# Side-chain swaps in an antibody Fv against a curlin-associated protein

The surface that the Fv covers on its target, a curlin-associated protein from Betaproteobacteria, spans loops and helical segments and is largely polar.

Target sequence: MKKTVSFAAVVLALATVTAQAQTNCQYIGNQRVCNDAYGNSSTTQRIGNQNVTNYSNGGSATTQQIGNQNVTNYSNGESATSQLIGNQRVTNFSNGTSATTQQIGNQTVTNYSDGRTVTCQNIGNQRVCN

Starting Fv: VH: QVQLKQSGPGLVQPGGSLSITCTVSGFSLTSYNVHWVRQSPGKGLEWLGVINGNGKTLYNTPFTSRLSINKDNSKSQVFFKMNSLQSNDTAIYYCARPDFFGHGTLDYWGQGTLVTVSA VL: DIQMTQSPVILSVSPGERVSFSCRASQSVYNNLHWYQQRTNGSPRLLIKYVSSLESGIPSRFSGSGSGTDFTLSINSVESEDIADYYCQQGYSPPTTFGAGTKLELK

The two are predicted to dock like this:
């Protein structure tokens, strides 16, 4: 079985609540809802061939697959493209930064070029990221 | 260019109210959170609260009964109001903005507003 | 609340010397630890985010290290423009909290 990051994991990495603290995500019906300790939240749902994320800061994002890439457009005018390269998902942002996401055991680890590291794992029916 | 410009210094009598306007440029208040931090000789840098892009607020617990943060997105203004000031509220008050994703940093700061609570 | 403890209160050094600033958190903040510089009469200025990532325009003589609860800011050769107060900040858990600062001065 290949240990690649799924489309849902990429959406999480790109569309995760812009939080300063630990984040918890779970599905509520057909929506993925994420919250952090600062009260920041996001909801993501599939609408047609796109994932649409709404953030508590008022912003939004849409993600769709175009060829072998996932393309995300943010409401602030920025964008991101991601694709699988070997066993890693590499994401490039329009501001020149980047991220890599890979599965390590029961965790996914995303390293951002600005120094942030996000480690996620499933705990029961929740996904917890630190 | 991202800028946060604050209204000028204030002198407040004990028990009085403080109002500061933070006028922003180079970004939309619908897309970014704005935080408030004060700096005093006694407690140093102290986080007061945040207003999110959709207008939700979170206040630091000691201030919940006397702090109100509001904004007008179309005027690019954030309004900070604190009631019942006492001498230990004398401080420099800052508004500050994180990045779009809120990665735990305060990337841009206003110039600060000195507030003195006179005896 | 997560308490951030900085030491020492004052660092006095000669130009060109290496200095280190210590910051300790009362519980793990993972890598959500940031450093700010504040010059006299200025606002805080973000220097380093997420322990070790330098902000654009910050000289390479600044570096950061640590994880979990123990963090260090270093200047490998102090210059006169580095005279300032330095603060660490955890962004992991509300309220976001700052250390009391370390003042850097020249002998």

All structures and effects described here come from computer prediction, not measurement. Numbering is sequential along each chain.

## 1. Heavy-chain L58F and light-chain N31V

The starting Fv has no reliable placement, so the contacts of its Leu58 (CDR-H2) and Asn31 (CDR-L1) are unknown. The binder with both swaps is predicted to bind less avidly than the start. It also lacks a clear pose, leaving the loss unexplained.

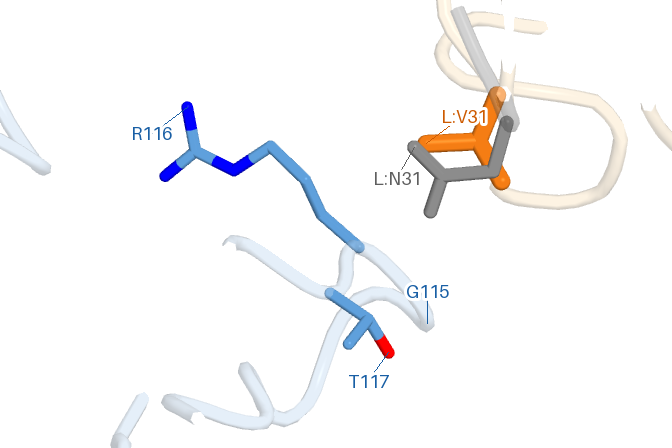
Light-chain N31V, with the old side chain gray, the new orange, and target Gly115, Arg116 and Thr117 blue. Here and below, any dashes link polar atoms that lie close in one sampled model; the text follows the consensus of the predictions, so the two can differ.

## 2. Light-chain Y50S and Y92P

These swaps replace tyrosines in CDR-L2 and CDR-L3 whose partners are unknown. Engineered into the start, they loosen predicted binding. No dependable pose emerges to show why.

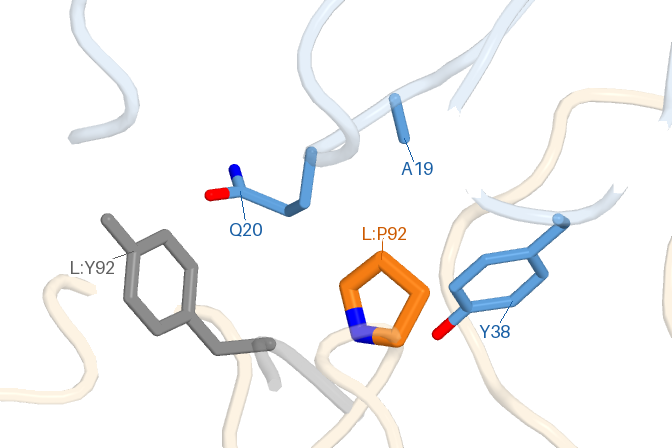
Light-chain Y92P with target Ala19, Gln20 and Tyr38, the old binder overlaid on the new pose.

## 3. Heavy-chain G102R and light-chain S93W

Large side chains replace Gly102 (CDR-H3) and Ser93 (CDR-L3), neither with assignable contacts. The variant is expected to keep roughly the starting affinity. Its placement remains uncertain, and the start is retained.

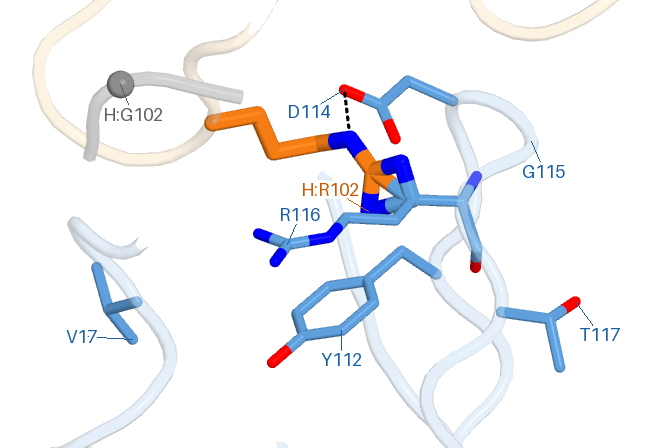
Heavy-chain G102R with target Val17, Asp114 and Arg116, the old binder overlaid on the new pose.

## 4. Heavy-chain F100W and light-chain G91S

Phe100 (CDR-H3) and Gly91 (CDR-L3) likewise have no known partners. The binder with both swaps is predicted to bind more avidly and becomes the best design so far.

A defined pose appears. Heavy-chain Trp100 rests against target Tyr55, Asn57, Gly59, Tyr74 and Asn76, its backbone hydrogen-bonding to Asn57. Light-chain Ser91 only grazes target Ala21 and Tyr38. The broad indole plausibly anchors the complex, though neither swap is tested alone.

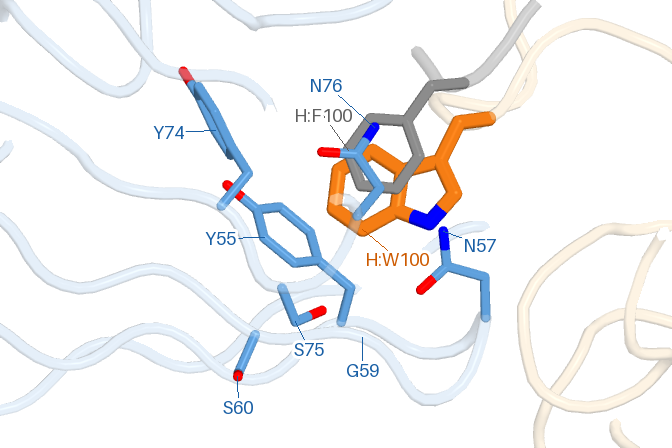
Heavy-chain F100W with target Tyr55, Asn57, Gly59, Tyr74 and Asn76.

## 5. Heavy-chain Y32L and G102Q

Tyr32 (CDR-H1) brushes target Asn57, and Gly102 brushes target Gln20 and Asn40. Introduced into the best design so far, the swaps weaken computed binding. The pose becomes uncertain, perhaps because these lightly engaged residues support loop shape.

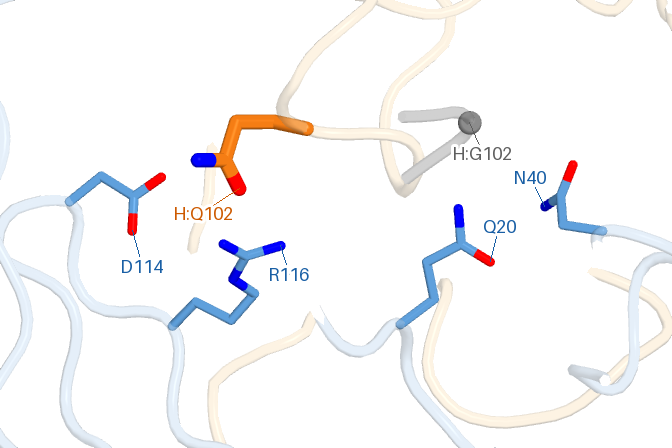
Heavy-chain G102Q with target Gln20, Asn40, Asp114 and Arg116, the variant overlaid on the earlier pose.

## 6. Heavy-chain G104S and light-chain S52F

Neither Gly104 (CDR-H3) nor Ser52 (CDR-L2) touches the target consistently. The variant is predicted to gain affinity, and both swaps are kept.

Heavy-chain Ser104 meets target Tyr38 and hydrogen-bonds through its backbone to Gln20, while light-chain Phe52 covers target Gly115. Engaging these idle positions probably helps, although hydrogen bonds elsewhere also rearrange.

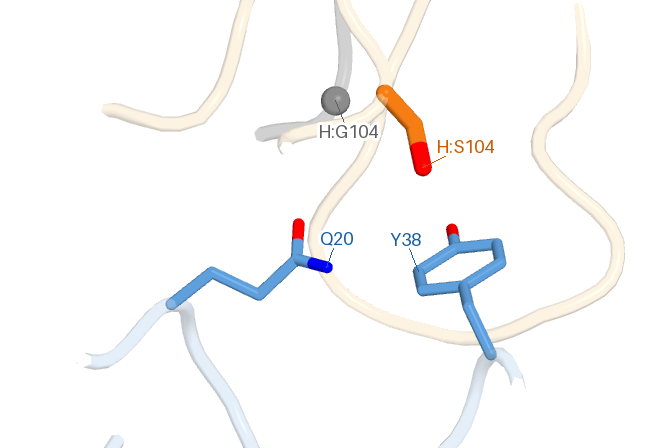
Heavy-chain G104S with target Gln20 and Tyr38.

## 7. Heavy-chain Y32H and S104D

Tyr32 skims target Asn57, while Ser104 engages target Gln20 and Tyr38. The binder with these swaps is expected to bind far less avidly. No reliable pose remains. Burying aspartate's charge may be costly, but the histidine could contribute.

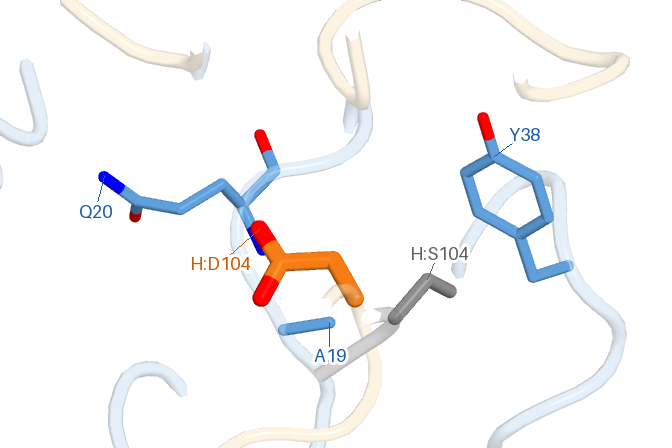
Heavy-chain S104D with target Ala19, Gln20 and Tyr38.

## 8. Light-chain N31S and Y50T

Asn31 lightly touches target Gly115 and Thr117, and Tyr50 lies against target Arg116. Built into the best design so far, the swaps tighten predicted binding and are carried forward.

Both new residues pack against target Arg116. Smaller side chains may let the Fv settle differently, since heavy-chain Phe101 and His103 also gain packing, though some heavy-chain hydrogen bonds disappear.

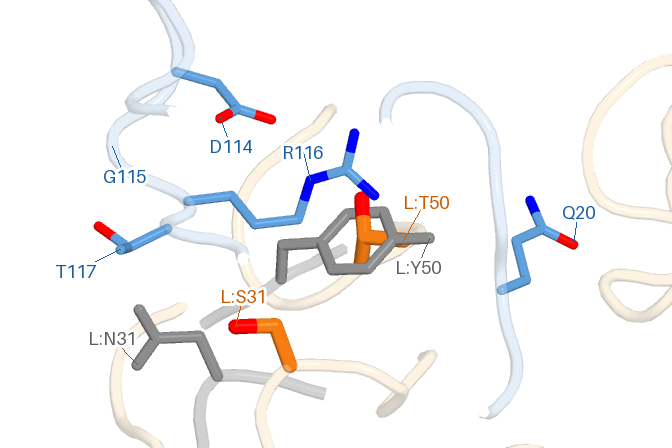
Light-chain Y50T and N31S with target Gly115, Arg116 and Thr117.

## 9. Heavy-chain G102A and light-chain Y30R

Gly102 grazes target Thr18, Gln20 and Asp36, and Tyr30 (CDR-L1) leans on target Asn130. The variant is predicted to lose much affinity.

Heavy-chain Ala102 scarcely reaches target Val17, light-chain Arg30 only brushes target Asn130, and heavy-chain Trp100 and Thr105 lose backbone hydrogen bonds. A displaced CDR-H3, lost aromatic packing or both could be responsible.

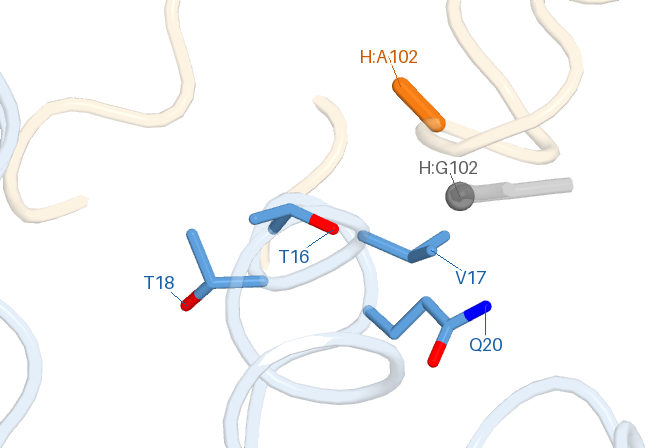
Heavy-chain G102A with target Val17, Thr18 and Gln20.

## 10. Heavy-chain G102D and light-chain Y92G

Gly102 makes only glancing contacts, whereas Tyr92 pairs backbones with target Gln22, packs against it and hydrogen-bonds to Gln22 and Asn130. The binder with both swaps is modelled to bind far less avidly. Its placement becomes unreliable, possibly because CDR-L3 loses support and a new negative charge approaches target Asp36.

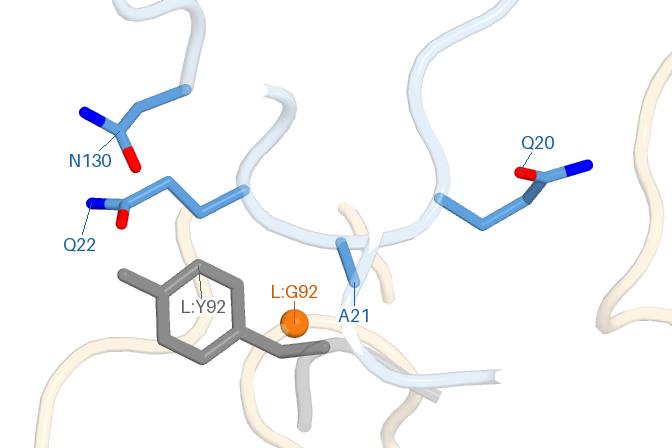
Light-chain Y92G with target Gln22 and Asn130.

## 11. Heavy-chain N33E and F101R

Asn33 (CDR-H1) hydrogen-bonds to target Asn40, and Phe101 (CDR-H3) contacts target Thr18, Tyr74 and Glu78. Engineered into the best design so far, the swaps sharply loosen predicted binding.

Glu33 loses the hydrogen bond, and Arg101 bonds to target Tyr55 instead of keeping the ring's contacts. Heavy-chain Trp100 loses packing with target Tyr55 and Gly59, suggesting that the charged pair disturbs this anchor.

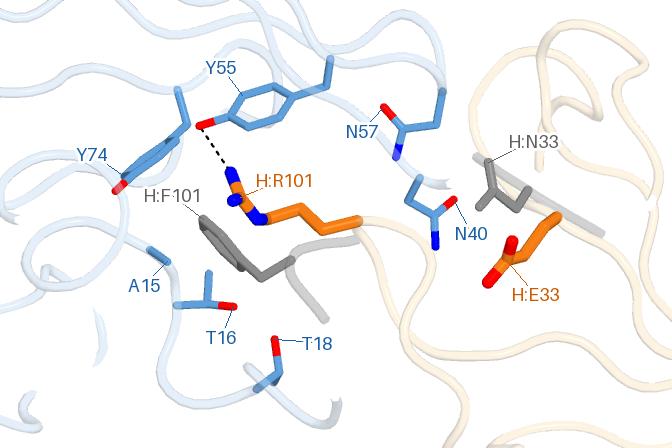
Heavy-chain F101R and N33E with target Thr18, Asn40, Tyr55 and Tyr74.

## 12. Heavy-chain Y32Q and light-chain F52Q

Tyr32 brushes target Asn57, while Phe52 spans target Asp114, Gly115 and Arg116. The variant is expected to suffer a large loss of affinity.

Heavy-chain Gln32 and light-chain Gln52 hydrogen-bond to the backbones of target Asn57 and Asp114, respectively, but light-chain positions 31 and 52 stop packing against Arg116. The added bonds apparently cannot replace that packing.

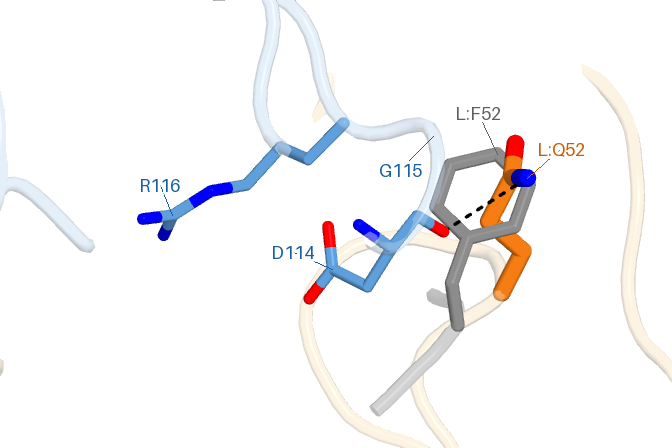
Light-chain F52Q with target Asp114, Gly115 and Arg116.

## 13. Light-chain F52S and S91G

Phe52 covers target Asp114 to Arg116, and Ser91 hydrogen-bonds to target Gln20 and Tyr38. The binder with both reversions is predicted to bind far less avidly.

Ser52 offers only a hydrogen bond to the target Asp114 backbone. Gly91 keeps its backbone bond to target Tyr38 but lacks a hydroxyl for Gln20. Both losses plausibly matter.

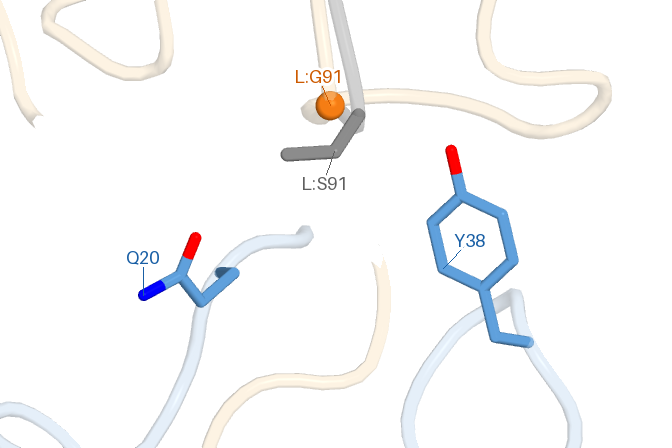
Light-chain S91G with target Gln20 and Tyr38.

## 14. Heavy-chain T105R and light-chain Y92W

Thr105 (CDR-H3) holds target Gln20 through packing and hydrogen bonds, and Tyr92 engages target Gln22 and Asn130. Placed in the best design so far, the swaps loosen computed binding.

Light-chain Trp92 retains both partners, but heavy-chain Arg105 keeps only a side-chain bond to target Gln20. Compact threonine may fit better, though tryptophan's bulk could also cost.

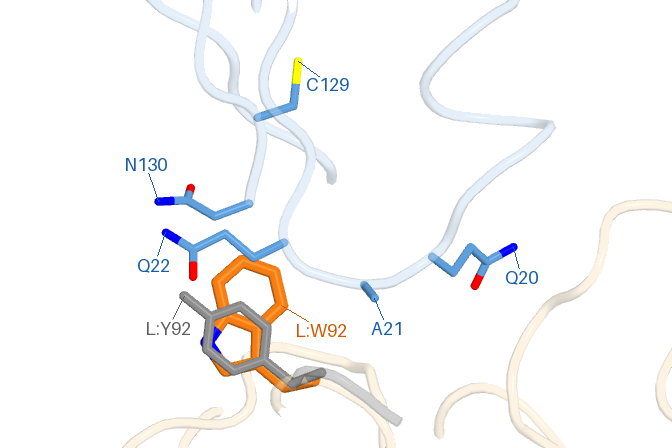
Light-chain Y92W with target Ala21, Gln22 and Asn130.

## 15. Heavy-chain G53S and light-chain Y92L

Gly53 (CDR-H2) skims target Ser56, Asn57 and Gly58, while Tyr92 bonds to target Gln22 and Asn130. The variant is predicted to gain affinity and becomes the best design so far.

Heavy-chain Ser53 hydrogen-bonds to the target Ser56 backbone. Light-chain Leu92 keeps the backbone pairing with target Gln22 and packs against Gln22 and Asn130, suggesting that tyrosine's hydroxyl is dispensable. Either swap may supply the gain.

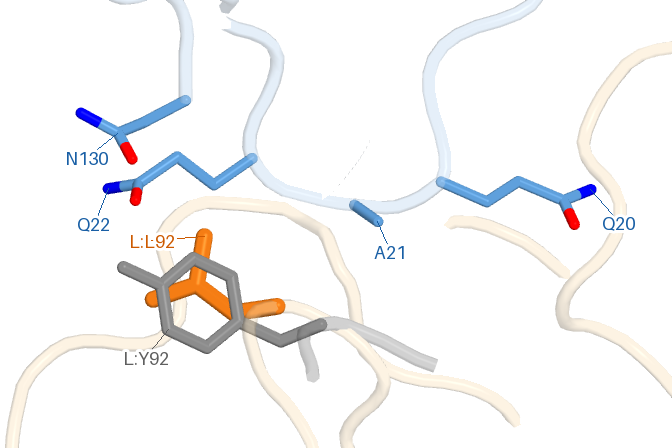
Light-chain Y92L with target Gln22 and Asn130.

## 16. Heavy-chain G102L and light-chain S91G

Gly102 grazes target Thr18, Gln20 and Asp36, and Ser91 bonds to target Gln20 and Tyr38. The binder with these swaps is expected to bind far less avidly.

Light-chain Gly91 loses both bonds. Heavy-chain Leu102 presses on target Gln20 while heavy-chain Thr105 loses contacts there, so leucine may compete for the same space.

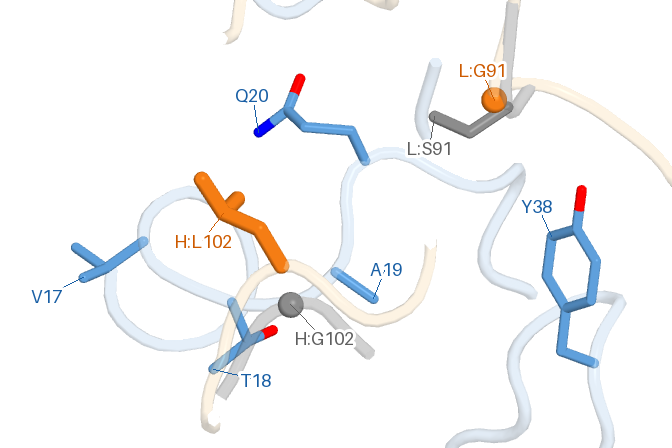
Heavy-chain G102L and light-chain S91G with target Thr18, Gln20 and Tyr38.

## 17. Light-chain S31N and S91G

Ser31 rests on target Arg116 and bonds to the Thr117 backbone, while Ser91 links target Gln20 and Tyr38. Engineered into the best design so far, the reversions greatly weaken predicted binding.

Asn31 keeps its bond but loses the packing, and Gly91 loses its bonds. Every variant carrying S91G fares much worse, which points to serine's importance without isolating it.

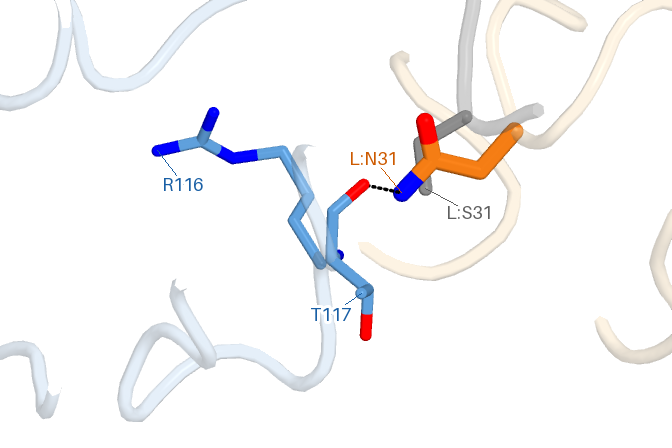
Light-chain S31N with target Arg116 and Thr117.

## The final design

The best design overall comes from step 15. It carries heavy-chain G53S, F100W and G104S with light-chain N31S, Y50T, S52F, G91S and Y92L. Its interface is confidently modelled, and its predicted binding is far stronger than at the start.

Final Fv: VH: QVQLKQSGPGLVQPGGSLSITCTVSGFSLTSYNVHWVRQSPGKGLEWLGVINSNGKTLYNTPFTSRLSINKDNSKSQVFFKMNSLQSNDTAIYYCARPDWFGHSTLDYWGQGTLVTVSA VL: DIQMTQSPVILSVSPGERVSFSCRASQSVYSNLHWYQQRTNGSPRLLIKTVFSLESGIPSRFSGSGSGTDFTLSINSVESEDIADYYCQQSLSPPTTFGAGTKLELK

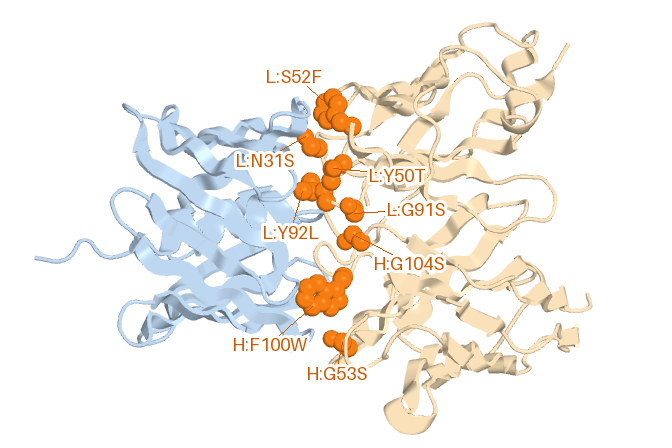
The final complex, with the target pale blue, the binder pale orange and the changed side chains as orange spheres.

## What this target wants from a binder

The predictions favor small hydroxyl-bearing residues around target Gln20 and Tyr38, namely heavy-chain Ser104 and Thr105 and light-chain Ser91. They favor aromatic packing on either side: heavy-chain Trp100 on target Asn57 and Gly59, heavy-chain Phe101 on Thr18 and Asn76, light-chain Phe52 across Asp114 to Arg116, and light-chain Tyr30 on Asn130.

Compact polar residues suit light-chain positions 31 and 50 beside target Arg116, and heavy-chain positions 33 and 53 beside target Asn40 and Ser56. Leucine suits light-chain position 92 against target Gln22.

The predictions disfavor adding charge to the docked CDR-H3, enlarging heavy-chain Gly102, replacing heavy-chain Tyr32, and trading the light-chain Phe52 ring for hydrogen bonds. Because every step pairs two swaps, each single-position preference remains an inference.